This site asks a binder to do two things at once. Helices offer greasy side chains (isoleucine, methionine, tryptophan, alanine) that reward buried hydrophobic contact, but glutamates sit among them and need polar partners or at least no added negative charge. Beside the helices, loops rich in proline, with a tyrosine and a histidine, give a firmer, less charged surface. The target is acyl-coenzyme A thioesterase THEM4 from a Planctomycetota bacterium, and the binder is a nanobody. Every structure here, and every gain, loss or neutral result, is a computational estimate, not a measurement.

Target sequence: MKMDKKTPYRLPQHGQCFLCSPNSGSGVDIVFYTDGKVITGKTTLKEMHQGPPGHSHGGVLLALLDEAMGAAAWVNGYPVLAAHVEGDFKNPVPLGREIEIKAWVKESKGRKVFTEAEIHLDGGTLATVGKGIFIVAEKFFESKMPEIQKAIEDGSPVSAPEKEKERE

Starting nanobody: EVQLVESGGGLVQAGGSLRLFCAASGFISSRLITAWLRQAPGKRREWVALISSSGTLYYADSVKDRFTISRDNAKNTVSLQMNSLKPEDTAIYFCAREIYPFRFLWGQGTQVTVSS

A model of the two together, with the target as the first chain:
């Protein structure tokens, strides 16, 4: 089987998303990219995200895991809501240094979608491991059909998705 | 590169039929929402038909009973069967596919022209 070598594509921001929307005020402002299976993203956490001195609050890391794993479920074709998210904090995450998060679907069984994620420090050290259970919630999203139809009408054709920015 | 590719457009006489296809180049799943929209010259874009992730079908009143949307997940395609076509159906037809909550990617469009 031949591997697809396509460049990962940027996911569009959605509304007032706490982590990915610059309008949220959270300051995380993460942008996610995907090849349709794996979610990747990079961000640098700031003093406003501090828990222990000089390091990220564990709750911020858990929020990143949750958002990335949910996005992984969506791009794999599962319209989900989170039911369970857990994190194992292996190493502290320093503020001011770039981190990378990756998330993917491990398996699906019935309406449950099991996800995993990892946060790595600059240089590759594994800092945080995430696991999630997300539930396919088609009826919930269908109850929002007027909003869905408006979102479709407000969108516009694009000739190509944005590519992942080159690293500096 | 990732894009949705519409095909099957063309010129047809009033009363005729066309079948449009929406296929993905790349990773875009057909399991989520797919919608067809159209835009006639000088008019606002309007939605036409939608298939939800659960398979529920929605149609605009102007095309109900004439158009049928269907999905083939094995081929990662969605199609729009258009019967009893009228000149007012003349438009560029776009498919849009959900990739993230309430966010859609769009194809380039295919022209449908219905002559009297």
């Amino acid at each position: 089987m031949k591997m697809d070598k396509k460049t990962p594509y940027r996911l569009p921001q959605h509304g007032q998303c706490f982590l990915c929307s610059p309008n949220s005020g959270s300051g995380v402002d993460i942008v996610f990219y995907t090849d349709g299976k794996v979610i990747t993203g990079k961000t640098t956490l700031k003093e406003m995200h501090q828990g222990p001195p000089g390091h990220s609050h564990g709750g911020v890391l858990l929020a990143l895991l949750d958002e990335a794993m949910g996005a992984a479920a969506w791009v794999n074709g599962y319209p989900v809501l989170a039911a369970h998210v857990e994190g194992d904090f292996k190493n502290p995450v320093p503020l001011g240094r770039e981190i990378e998060i990756k998330a993917w679907v491990k398996e699906s069984k019935g309406r449950k979608v099991f996800t995993e994620a990892e946060i790595h420090l600059d240089g590759g050290t594994l800092a945080t491991v995430g696991k999630g259970i997300f539930i396919v919630a088609e009826k919930f999203f269908e109850s929002k059909m007027p909003e869905i139809q408006k979102a479709i009408e407000d969108g516009s054709p694009v000739s190509a998705p944005e590519k992942e920015k080159e690293r500096e | 590169e990732v894009q949705l590719v519409e095909s099957g457009g063309g010129l047809v006489q009033a009363g005729g039929s066309l079948r449009l296809f929406c296929a993905a180049s790349g990773f875009i799943s057909s399991r989520l929402i797919t919608a067809w929209l159209r835009q006639a010259p000088g008019k606002r874009r309007e939605w036409v038909a939608l298939i939800s992730s659960s398979g529920t079908l929605y149609y605009a009143d102007s095309v109900k009973d004439r158009f049928t949307i269907s999905r083939d997940n094995a081929k990662n395609t969605v199609s729009l069967q258009m019967n009893s076509l009228k000149p007012e159906d003349t438009a560029i037809y776009f498919c849009a596919r959900e990739i993230y909550p309430f966010r859609f990617l769009w194809g380039q469009g295919t022209q449908v022209t219905v002559s009297s």

Residues are numbered sequentially along each chain, not by an antibody scheme. Each design is built on the running best, which is replaced only when a new design is predicted to bind better.

The first design carries three mutations: S54->G in CDR2, and F102->L and R103->G in CDR3. Together they are predicted to bind better than the start, a plain gain, and all three carry forward. S54 hydrogen-bonds to target E142, and G54 keeps only light contact there. F102 lies against target K144 and I148; L102 keeps I148 and reaches H14. R103 touches P12, Q13 and H14 and bonds to the Q13 backbone, most of which G103 gives up. New hydrogen bonds from Y100 and from the P101 backbone to H14 may help compensate, but the three effects cannot be separated here.

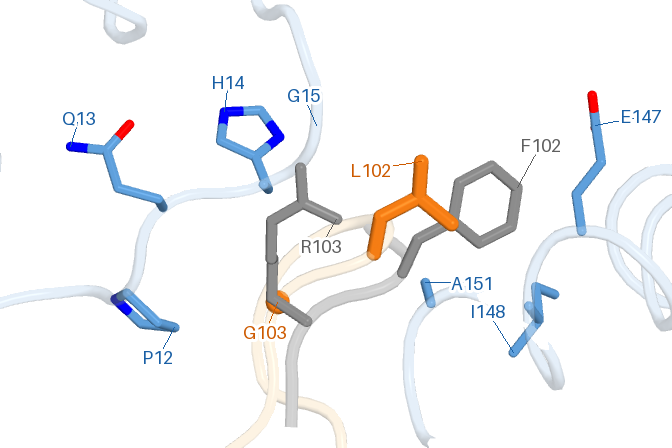
F102->L and R103->G near target P12, Q13, H14 and I148, with the old side chains in gray, the new ones in orange and the target's residues in blue. Here and below, any dashes link polar atoms that lie close in one sampled model; some don't hold up in repeat predictions, and the text doesn't count them.

Next come L32->V in CDR1 with L50->F and S52->P in CDR2. This design is predicted to bind far worse. V32 keeps L32's contacts with target G77 and P79 but loses W74. F50 adds Q149 and I152 to the M145 contact of L50. P52 still touches E142, but the hydrogen bond made by S52 is gone, as expected of a side chain with no polar group. T56 also loses its bond to E142, so weaker polar pairing with that glutamate is a likely part of the loss.

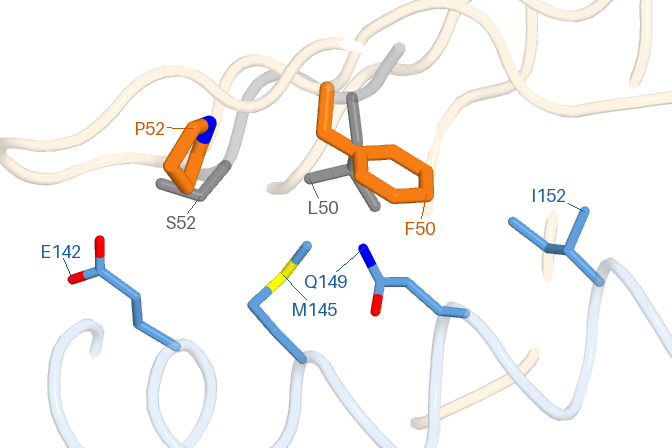
L50->F and S52->P beside target E142, M145, Q149 and I152.

A single mutation follows in CDR2, G54->S. It is computed to be neutral, so the running best stays. The serine again touches target E138 and hydrogen-bonds to E142, where glycine has only light contact. The regained bond apparently earns little overall, which suggests that S54->G was not the main source of the earlier gain.

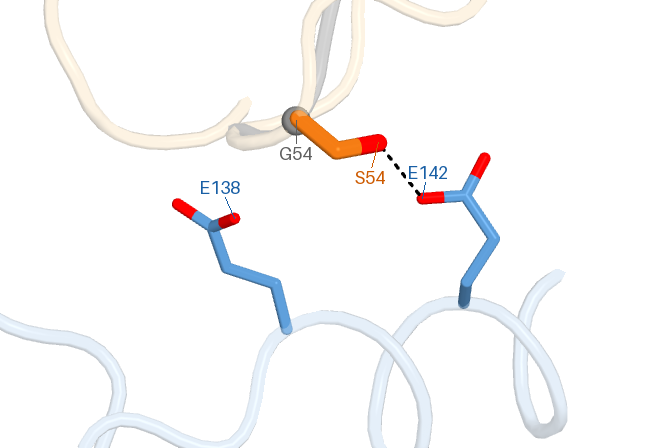
G54->S beside target E138 and E142.

Another design combines S29->V and I33->S in CDR1 with G54->Y in CDR2. The combination is predicted to impair binding, a plain loss. V29 has no steady contact with the target, and S33 gives up I33's hold on I148 for a light touch on M145. Y54 does gain contact with E138, K139 and E142. A small polar serine in place of isoleucine probably costs hydrophobic contact, though the share of each mutation is unknown.

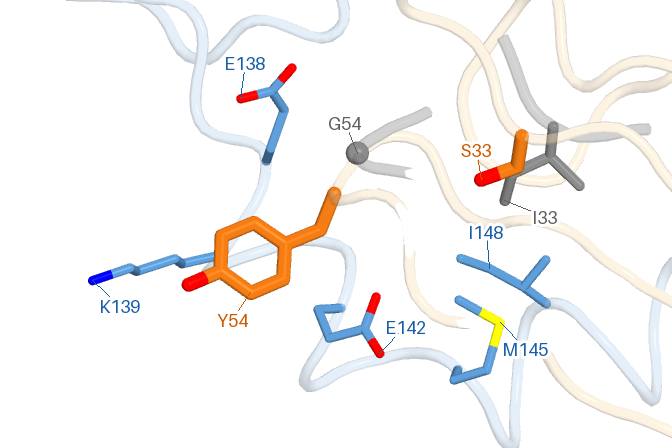
G54->Y and I33->S, with target E138, K139, E142, M145 and I148.

Position 54 changes again, alone, with G54->D. The aspartate is computed to be unfavorable, again by a plain margin. It places a negative charge close to target E142, where glycine brings none, and the backbone hydrogen bond from W47 to E153 disappears. Repulsion between like charges is the simplest explanation, especially as uncharged serine at this position is neutral.

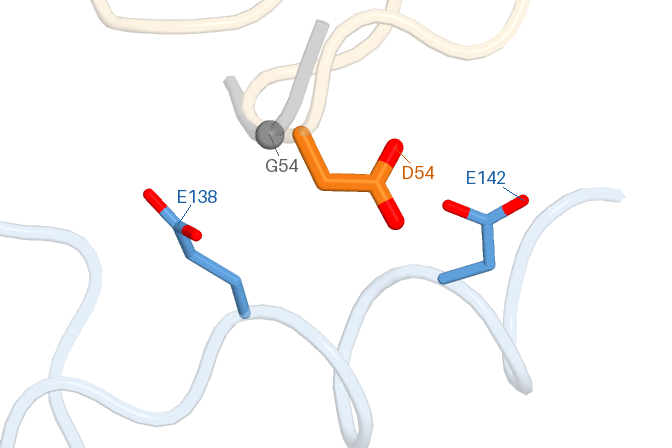
G54->D beside the acidic target residues E138 and E142.

In CDR3, F104->G removes a whole aromatic side chain. A large predicted loss follows. In the running best, F104 rests against target I152; G104 has no reliably modelled placement at the interface. With nothing else changed, the result points to the phenyl ring itself, whose hydrophobic bulk glycine cannot replace.

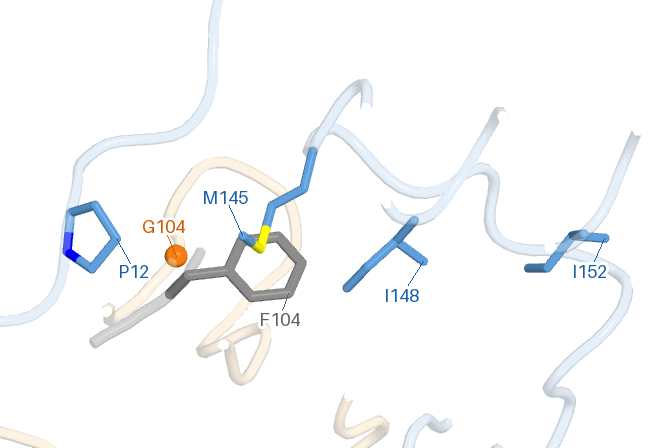
F104->G near target P12, M145, I148 and I152.

G103->R restores the starting arginine in CDR3. The design is predicted to bind worse, a plain loss, even though R103 gains contact with target P12, Q13 and H14 and hydrogen-bonds to the P12 backbone. Elsewhere, the backbone bonds from W47 to E153 and from P101 to H14 are lost, as is the contact between I99 and Y9. The arginine's own contacts seem not to repay these losses. This also suggests that R103->G contributes to the first gain.

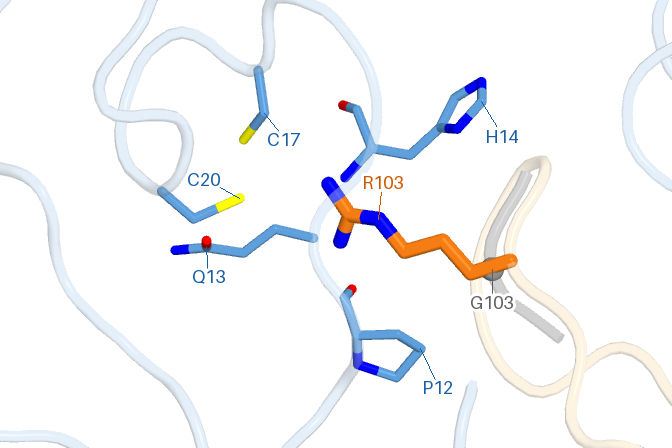
G103->R near target P12, Q13 and H14.

The next design joins L32->S in CDR1 with Y100->H and L102->H in CDR3. It is predicted to bind far worse. S32 has no steady contact, whereas L32 covers target W74, G77 and P79. Y100 touches L11, H14, C20 and A71 and hydrogen-bonds to H14 and E67; H100 keeps only A71. H102 holds I148 but trades H14 for A151. Lost hydrophobic contact and lost hydrogen bonds both plausibly matter, and the combination does not rank them.

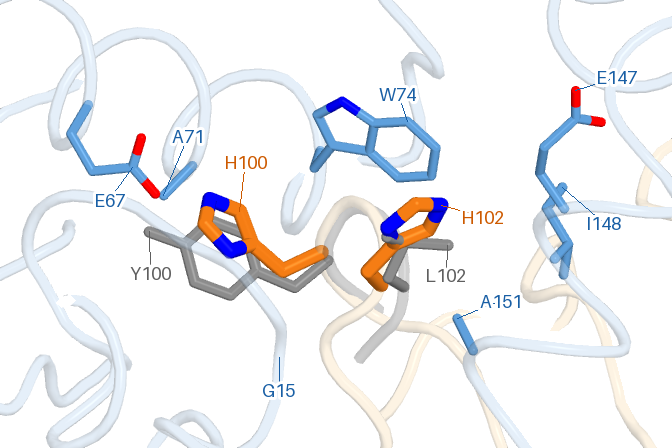
Y100->H and L102->H, with target E67, A71, W74, I148 and A151.

Then L32->N and A35->F in CDR1 are paired with Y100->T in CDR3. The predicted loss is again large. N32 hydrogen-bonds to the backbone of target W74 but drops L32's packing contacts. F35 moves from I152 to M145 and I148, while I33 loses I148. T100 has only light contact with L11, P12 and W74, and both of the tyrosine's hydrogen bonds are gone. Threonine is probably too small to replace tyrosine here, but the three mutations remain entangled.

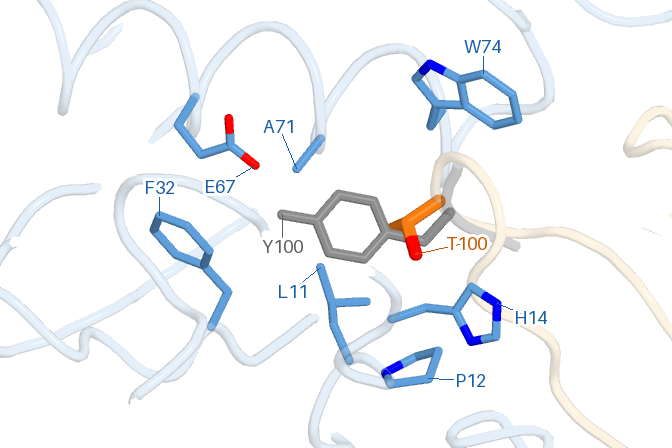
Y100->T near target L11, H14, E67, A71 and W74.

S52->D stands alone in CDR2. It is computed to be strongly unfavorable. S52 hydrogen-bonds to target E142; D52 instead brings a second negative charge close to it, and Y58 loses its own bond to the same glutamate. Charge repulsion fits both this result and the smaller loss from aspartate at position 54.

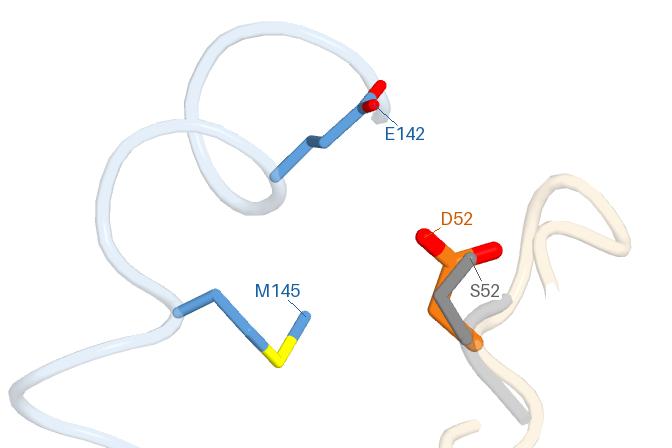
S52->D facing target E142, with M145 nearby.

I99->V trims a hydrophobic side chain in CDR3. The mutation is predicted to improve binding, a plain gain, and V99 joins the running best. I99 touches target Y9, L11 and P12, while V99 keeps only P12. Nearby, Q3 takes over from V2 against Y9, and A35 loses I152. These contacts do not explain the improvement: the smaller side chain makes fewer of them.

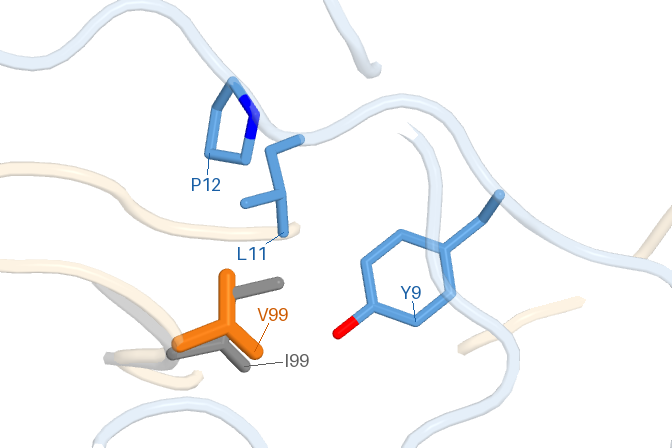
I99->V beside target Y9, L11 and P12.

Three regions change together in I28->L (CDR1), Y58->F (CDR2) and E98->G (CDR3). The design is predicted to bind far worse. L28 has a weaker contact with target Y9 than I28. F58 keeps M145 but cannot make Y58's hydrogen bond to E142, because it lacks the hydroxyl. G98 loses E98's contact with W74. The missing hydroxyl is a plausible contributor, not a proven one.

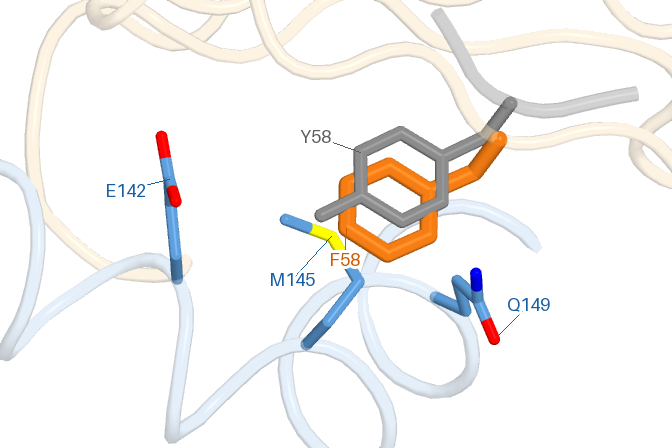
Y58->F near target E142, M145 and Q149.

S29->Q and R31->K in CDR1 come with Y100->P in CDR3. This combination brings another large predicted loss. Q29 keeps the same light contacts as S29, and K31 still grazes target G77 but no longer Y78. P100 touches P12 and W74 while losing L11, H14, C20 and A71, along with the hydrogen bonds to H14 and E67. The biggest contact change is at position 100, so proline's lack of a polar side chain is the likelier problem.

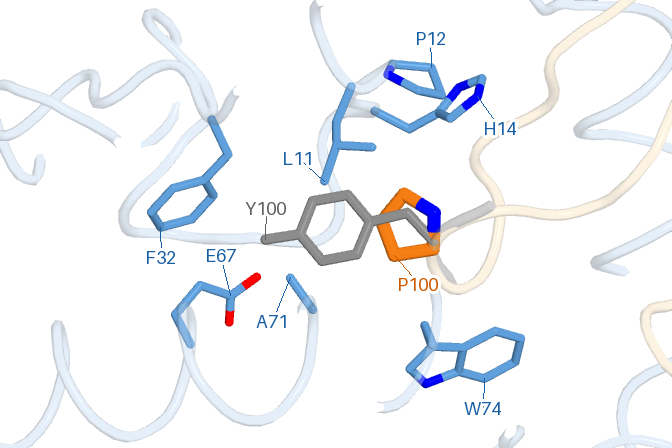
Y100->P near target L11, P12, H14, E67 and W74.

Two arginines enter CDR2 through S52->R and G54->R, with S29->N in CDR1. The design is predicted to bind far worse, although R54 forms a salt bridge with target E138 and R52 touches F141, E142 and M145. N29 gains contact with G77. On the other side, the hydrogen bonds from S52 and T56 to E142 are lost, as is the W47 backbone bond to E153. Opposite charge alone evidently does not secure a better prediction here, and the contacts do not fully account for the size of the loss.

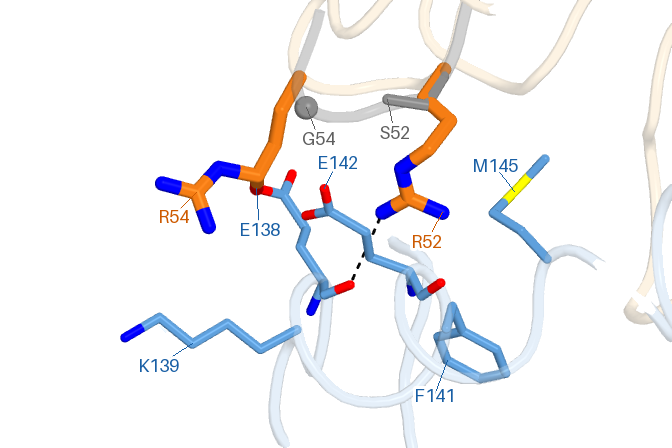
S52->R and G54->R among target E138, K139, F141, E142 and M145.

Another set consists of G54->I in CDR2 with P101->R and F104->V in CDR3. Binding is predicted to be far worse. I54 sets a greasy side chain against target E138 and E142. R101 gains a salt bridge with E67 and keeps W74, but the position's backbone bond to H14 is lost. V104 keeps I152 and gains A151, yet gives up I148. Less hydrophobic bulk at position 104 may contribute, in line with the loss from glycine there.

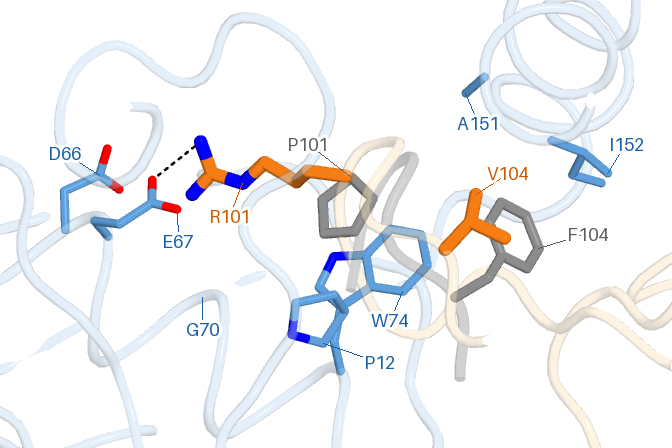
P101->R and F104->V, with target E67, W74, A151 and I152.

S52->H and S53->V in CDR2 are combined with L102->H in CDR3. The outcome is a large predicted loss. H52 touches target E142, M145 and I148 but lacks the serine's hydrogen bond to E142. V53 strengthens light contacts with P79 and E138. H102 keeps I148, loses H14 and gains E147 and A151. The whole modelled pose also shifts, so no single contact can be blamed.

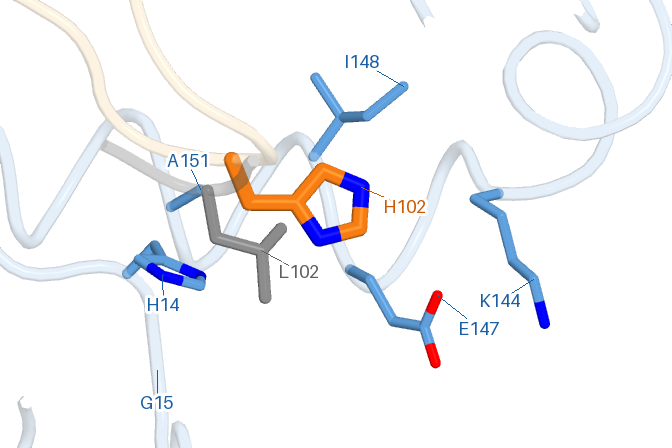
L102->H near target H14, E147, I148 and A151.

The last design brings I33->L in CDR1, S53->V in CDR2 and Y100->R in CDR3. It is predicted to bind about as well as the running best, which therefore stands. L33 keeps I33's contacts with target M145 and I148, and V53 firms up those with P79 and E138. R100 loses C20 and A71, but it forms a salt bridge with E67 and hydrogen bonds to H14 and to the P12 backbone. Keeping polar links to E67 and H14 may be why this change is tolerated, though the other two mutations could be offsetting a cost.

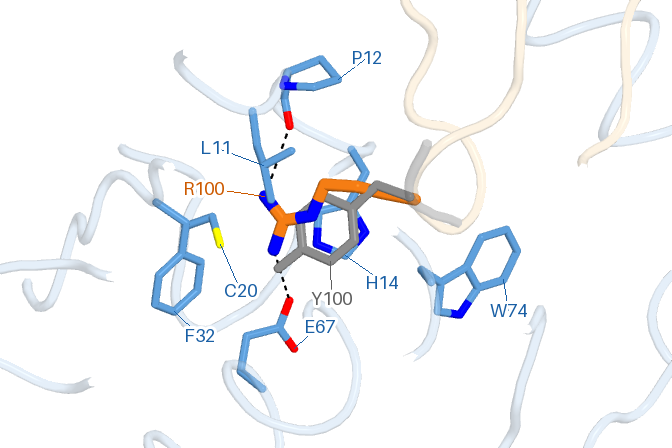
Y100->R near target L11, P12, H14 and E67.

The overall best is thus the starting nanobody with S54->G, I99->V, F102->L and R103->G, and it is predicted to bind far better than the start.

Final nanobody: EVQLVESGGGLVQAGGSLRLFCAASGFISSRLITAWLRQAPGKRREWVALISSGGTLYYADSVKDRFTISRDNAKNTVSLQMNSLKPEDTAIYFCAREVYPLGFLWGQGTQVTVSS

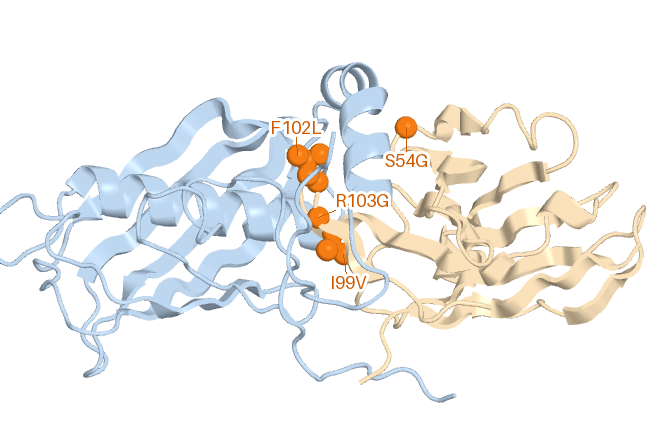
The whole final complex, with the target in pale blue, the binder in pale orange and the side chains that differ from the start as orange spheres.

What this target wants, as far as the predictions show, is a hydrophobic core framed by well-placed polar groups. The clearest evidence comes from mutations tested alone. Position 104 favors phenylalanine against target I148 and I152, and glycine there is costly. Position 52 favors serine, which can hydrogen-bond to E142, and aspartate is to be avoided. Position 54 accepts glycine or serine but not aspartate; larger side chains there appear only in losing combinations. Position 103 favors glycine over arginine, and position 99 favors valine over isoleucine, for reasons the contacts leave open.

Other lessons are less certain because mutations came together. Position 100 seems to need a side chain that reaches both E67 and H14: tyrosine does so, arginine may, and histidine, threonine and proline all sit in designs with large predicted losses. Leucine at 32, against W74, G77 and P79, looks worth keeping, as does leucine at 102 against H14 and I148. Position 33 suits isoleucine and probably leucine, while serine is doubtful. Y58 is best left with its hydroxyl near E142. Above all, the predictions favor keeping negative charge away from E142, and they warn that a new salt bridge or a longer list of contacts does not by itself make a better binder.